A protein surface that combines an exposed β-strand with hydrophobic helix faces poses a double problem: a binder must satisfy backbone hydrogen bonds while fitting side chains against the nonpolar patches alongside. Here the surface belongs to a bacterial adenine-specific, site-specific DNA methyltransferase, and the partner is an 81-residue minibinder. All structures and binding effects below are inferred by computation, not observed.

Target: MEGFLNKWDIKTLGQVFTPNNIVDFMLTLKHNHGSVLEPSAGDGSFLKRLKKAVGIEIDPKICPKNALCMDFFDYPLENQFDTIIGNPPYVKHKDIAPSTKEKLHYSLFDERSNLYLFFIEKAIKHLKPKGELIFITQGIF

Starting binder: DERRRRRRKLEDDGFVQYIIVVIRIDDDDELVIQVIIVVSRRDGGEIERRIEPMRIPIKSRDLRKVIELAIEDLLREREEE

The predicted pose of the binder on its target:
């Protein structure tokens, strides 16, 4: 029963997903032409547009067929990418699932930090030299 | 707070505000952050506005604070009183 707020919010959750025009704009920001990772794929907004992208989604109910259904924080660092792009989850630290929380490393960020920031921190470690990270949010930093 | 109220007003008028964080590793192996604010119609129409922030090289270990400050800098210039 996670994400209890507003189950009728399937339409509102669609407002949390990245609409096509915003995905298109974000793709224009990409400088690299190599490997791509979408670390919280959701329904695969970016994955659908990319031929050689790896997607990761933790929720088996929504994970696309061509994505890895797993916790991004379990994804081994030897997997490296030229571009990491997406819309990672925005979750207050106290609300982070315990199984994910025990995998976090408190270096740049700590036990008060939003999950979104840990996605950024880990994603940076997955970047090849001259790599780029392009994340979007409607949240408040 | 003012940012939350302003965002809600945009949403009431049929617009959505997004924040895009771009982090690149440059030739000197330093992180360069760009924060872009995009306003779009809810129905996926044309992008109404974007703001290109200044680049911020990160030599410190406080990425969160740097991102927060960059966003606040970008939003401040529209509040002329």
């Amino acid at each position: 029963m996670e994400g209890f707020l507003n189950k009728w919010d399937i339409k509102t959750l669609g407002q949390v997903f990245t609409p096509n025009n915003i995905v298109d704009f974000m793709l224009t920001l990409k400088h690299n032409h190599g490997s791509v990772l979408e670390p919280s794929a959701g329904d695969g907004s970016f994955l659908k547009r990319l031929k050689k992208a790896v997607g990761i989604e933790i929720d088996p109910k929504i994970c696309p067929k061509n994505a890895l259904c797993m916790d991004f924080f379990d994804y081994p660092l030897e997997n490296q990418f030229d571009t990491i792009i997406g819309n990672p989850p925005y979750v207050k630290h106290k609300d982070i699932a315990p199984s994910t929380k025990e995998k976090l490393h408190y270096s740049l960020f700590d036990e008060r930090s939003n999950l979104y920031l840990f996605f950024i921190e880990k994603a940076i470690k997955h970047l090849k030299p001259k790599g780029e990270l392009i994340f979007i949010t409607q949240g408040i930093f | 707070d003012e940012r939350r109220r302003r965002r809600r007003k945009l949403e009431d008028d049929g617009f959505v505000q997004y924040i895009i964080v771009v982090i690149r590793i440059d030739d000197d192996d330093e992180l360069v952050i760009q924060v872009i604010i995009v306003v779009s119609r809810r129905d996926g129409g044309e992008i109404e506005r974007r703001i290109e922030p200044m680049r911020i090289p990160i030599k410190s270990r406080d990425l969160r604070k740097v991102i927060e400050l960059a966003i606040e800098d970008l939003l401040r210039e529209r509040e002329e009183e």

Initially, the binder's first strand pairs with target residues 131 to 137, its sheet covers target F25, and its second helix meets target F109. Each variant is built on the incumbent, the best design so far, and its edits are kept only if it does better.

Changing V to S at position 21, D to W at 27 and D to F at 62 weakens the interface, the model says. Binder S21 keeps its strand pairing and adds a hydrogen bond to target T137, while binder F62 reaches target F109. These gains may not repay serine's lower strand propensity and the lost salt bridge from position 27 to target K130.

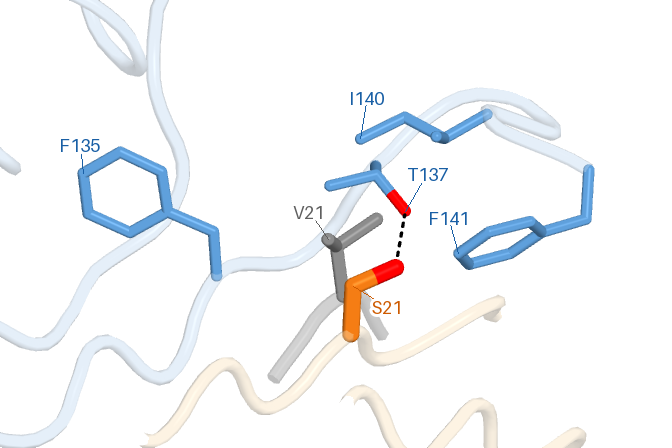
V to S at 21 near target F135 and T137, with the old side chain gray, the new orange and target residues blue. These views use one predicted model apiece and draw its polar contacts as dashes; a bond that most other predictions lack is treated as absent in the text.

For binding, V to K at position 22, K to L at 65 and E to D at 68 presumably make a superior design, which becomes the incumbent. Valine touched only target I134; lysine keeps that contact, forms a salt bridge with target E132 and hydrogen-bonds to the backbone of target L29. Its long, charge-tipped chain plausibly suits this mixed site, although no edit is tested alone.

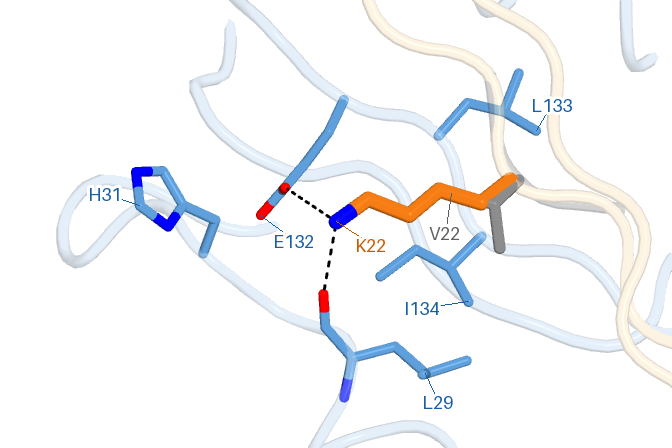
V to K at 22, with target L29, E132 and I134.

If E to D at position 46, R to K at 61 and L to G at 63 were introduced, binding would probably be severely compromised. These positions lose their respective contacts with target N21, S107 and F109. Glycine may also loosen the binder's second helix.

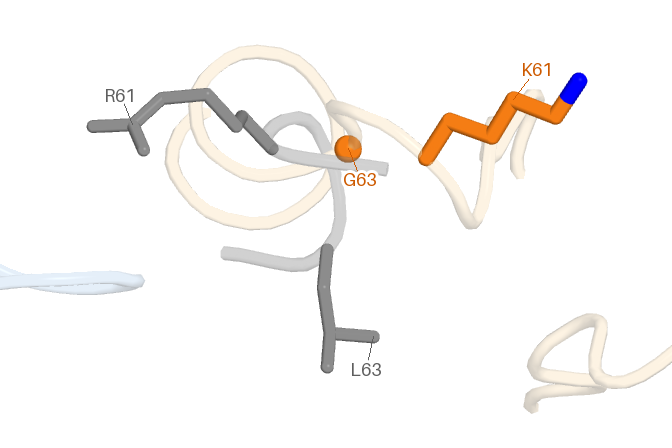
L to G at 63 and R to K at 61, with the old binder overlaid on the new pose.

After L to I at position 63, R to M at 64 and D to S at 68, affinity will probably decrease. Binder I63 only grazes target F109, and binder S68 lets go of target I140. Isoleucine matches leucine in size, but its earlier branch may fit less well.

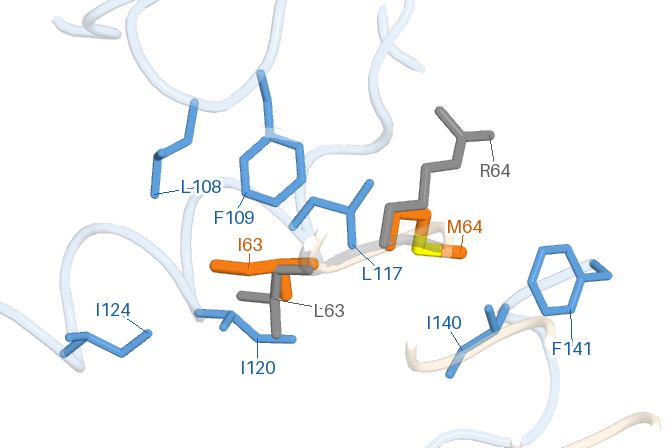
R to M at 64 and L to I at 63, with target F109, L117 and I140.

With Y to F at position 18, I to V at 23 and R to V at 64, predicted engagement is worse than the incumbent's. The edited residues keep their partners, but binder I58, R61 and L63 lose target I124, S107 and F109, respectively, suggesting an indirect cost.

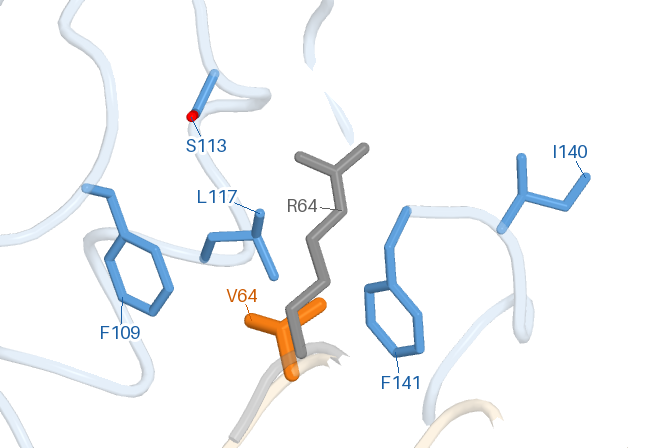
R to V at 64, with target F109, L117 and F141.

The model says that I to A at position 19, E to I at 48 and L to F at 63 weaken the interface. Binder F63 spreads across target L108, F109, I120 and I124. Alanine, however, gives up side-chain packing on target T137, and the pose shifts. Broader local contact need not improve the whole.

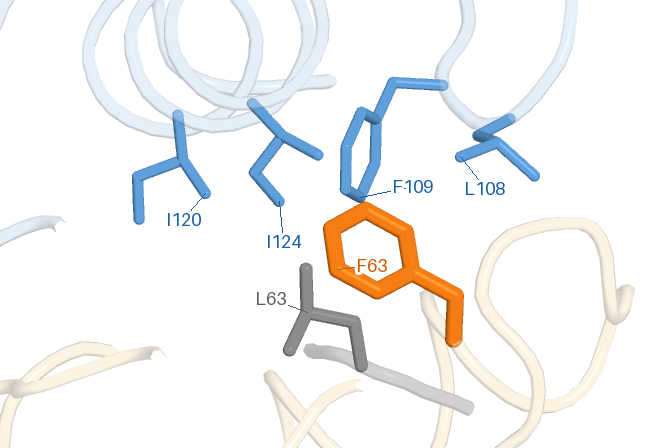
L to F at 63, with target L108, F109, I120 and I124.

In binding terms, I to E at position 23, E to Y at 46 and L to Q at 63 presumably yield an inferior variant. Binder E23 still pairs with target L133 but brings a carboxylate into nonpolar surroundings, a likely penalty. Binder Q63 leaves target F109, and binder I25 unpairs from target G131.

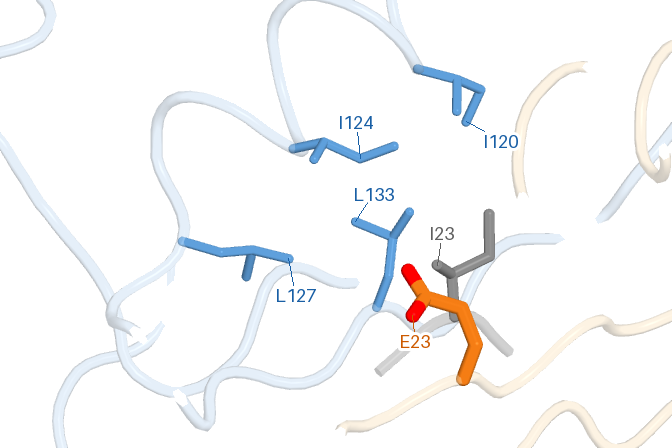
I to E at 23, with target I124, L127 and L133.

If I to F at position 20, V to W at 38 and L to F at 63 were made, binding would probably suffer. Both new rings on the sheet reach target I22, yet binder Y18 loses target P19 and binder E46 loses target N21. The added bulk may displace its neighbors.

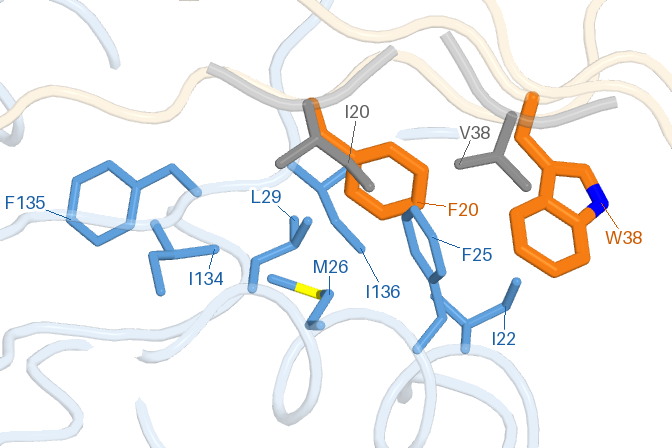
I to F at 20 and V to W at 38, with target I22, F25 and M26.

Given Y to R at position 18, I to L at 19 and D to M at 68, affinity is expected to fall. Position 18 trades target I22 for I136 and Q138, and position 68 trades target I140 for F109. The pose shifts, and no single contact clearly explains the decline.

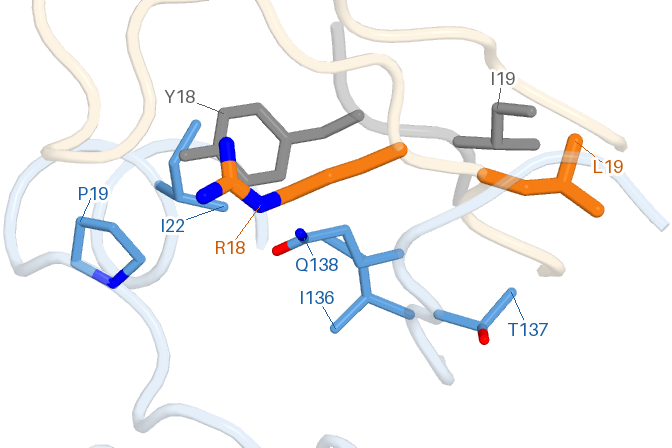
Y to R at 18 and I to L at 19, with target P19, I22 and T137.

With L to M at position 31, E to R at 46 and I to V at 67 in place, the target is engaged less well in the model. Binder M31 retains target I124 and binder V67 settles against target I120, but arginine forfeits the hydrogen bond to target N21. Lost contacts with target S107 and F109 may contribute.

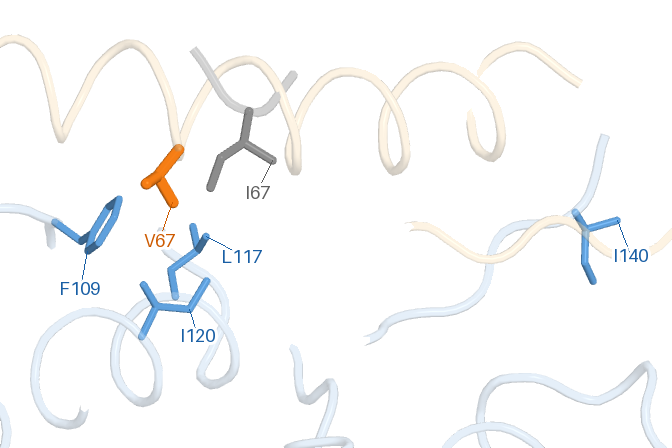
I to V at 67, with target L117 and I120.

According to the model, R to F at position 4, V to Q at 16 and E to V at 46 strengthen the interface, giving a new incumbent. Positions 4 and 16 make no lasting target contact. Binder V46 leaves target N21 to lie against F25, and the backbone of binder G44 takes up the N21 hydrogen bond. In the shifted pose, binder R64 forms salt bridges with target D110 and E121. Valine's fit in a strand beside an aromatic ring may help, but credit belongs to the set.

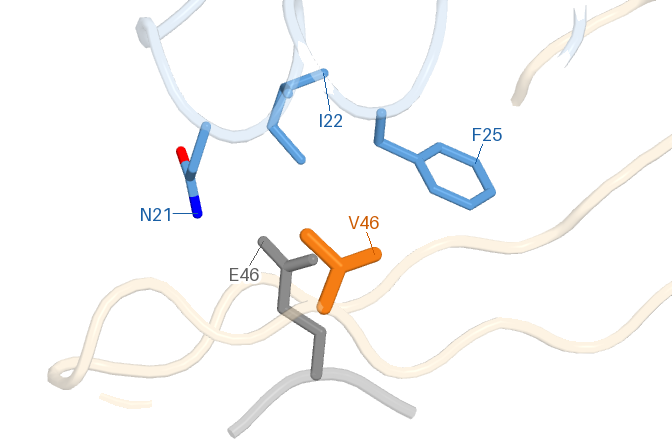
E to V at 46, with target N21, I22 and F25.

As for binding, Y to F at position 18, I to V at 23 and L to F at 75 presumably leave the variant below the incumbent. The strand keeps its partners and binder F75 gains target F141, but binder R64 loses target H105 and F118. The cost may again lie away from the edits.

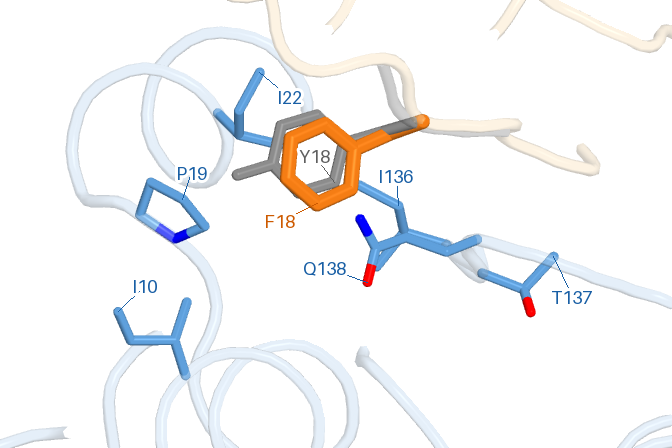
Y to F at 18, with target P19, I22 and I136.

Were I to V at positions 19 and 23 combined with R to V at 64, binding would probably be impaired. Both strand valines keep their backbone pairing. Binder V64 rests on target F109 and L117 but cannot replace arginine's salt bridges and hydrogen bonds, a plausible source of the loss.

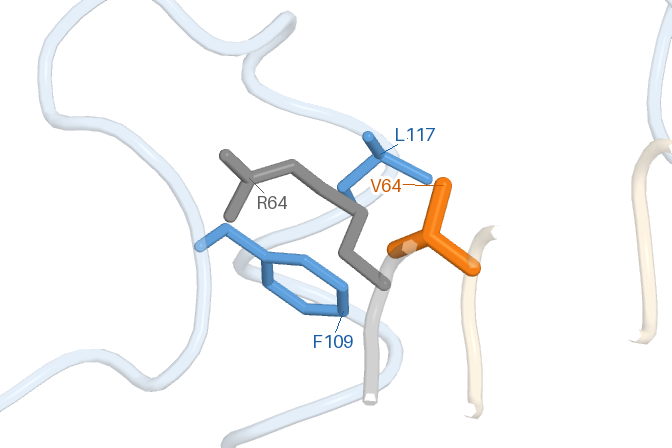
R to V at 64 near target F109 and L117, with the old binder overlaid on the new pose.

Following D to E at position 13, L to I at 65 and D to E at 68, affinity will probably stay put, so the incumbent stands. Position 13 remains off the interface, binder I65 sits more snugly on target D110, and either acid at 68 touches target L117.

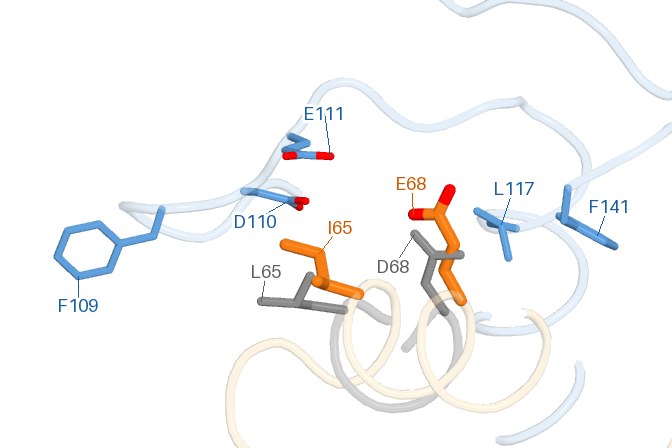
L to I at 65 and D to E at 68, with target D110 and L117.

With Q to W at position 16, D to Y at 27 and E to P at 48, predicted engagement roughly matches that of the incumbent, which stays. Tryptophan finds no steady partner, and proline preserves contact with target F25. The salt bridge to target K130 disappears, suggesting that it is dispensable.

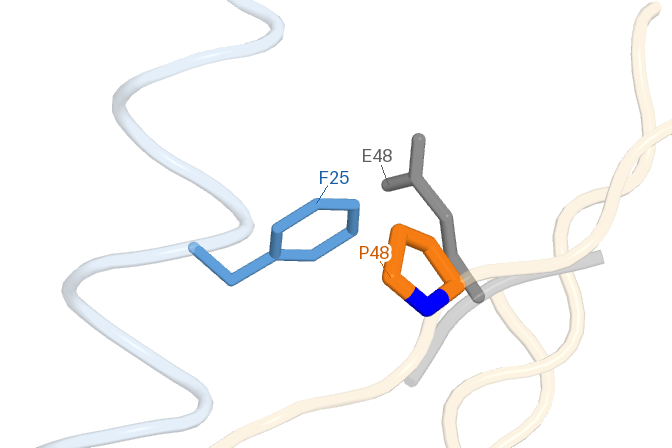
E to P at 48, with target F25.

The model says that Q to W at position 16, I to M at 20 and I to W at 25 greatly weaken the interface. Binder M20 loses target L29, while binder W25 moves from target L127 to I124 and no longer pairs with target G131. Since the previous variant tolerated W16, suspicion falls on the isoleucine replacements.

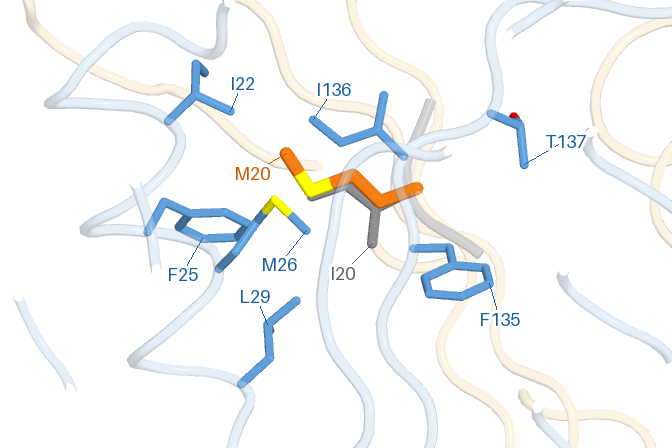
I to M at 20, with target F25, M26, L29 and I136.

The best design, predicted to bind far better than the start, carries F4, Q16, K22, V46, L65 and D68: DERFRRRRKLEDDGFQQYIIVKIRIDDDDELVIQVIIVVSRRDGGVIERRIEPMRIPIKSRDLRLVIDLAIEDLLREREEE

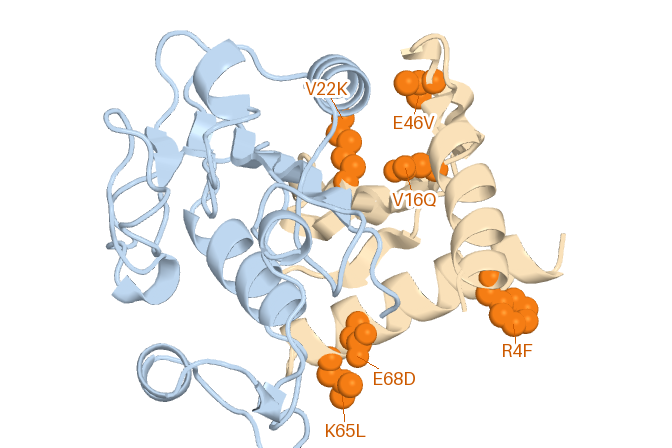
The final complex, with the target pale blue, the binder pale orange and side chains changed from the start as orange spheres.

The predictions favor a binder strand whose positions 19, 21, 23 and 25 pair with target T137, F135, L133 and G131, keeping valine at 21 and isoleucine at the others. Binder Y18 covers target P19 and I22, and moderately sized aliphatic residues at 20, 36, 38 and 46 surround target F25. Long, positively charged side chains meet the acids: binder K22 for target E132, and binder R64 for target D110 and E121.

Although grouped edits leave individual blame uncertain, the predictions disfavor variants with large rings at binder positions 20, 25 or 38, a smaller or charged residue at 23, or replacements for Y18, L63 or R64. Positions 13, 16 and 27 appear more permissive.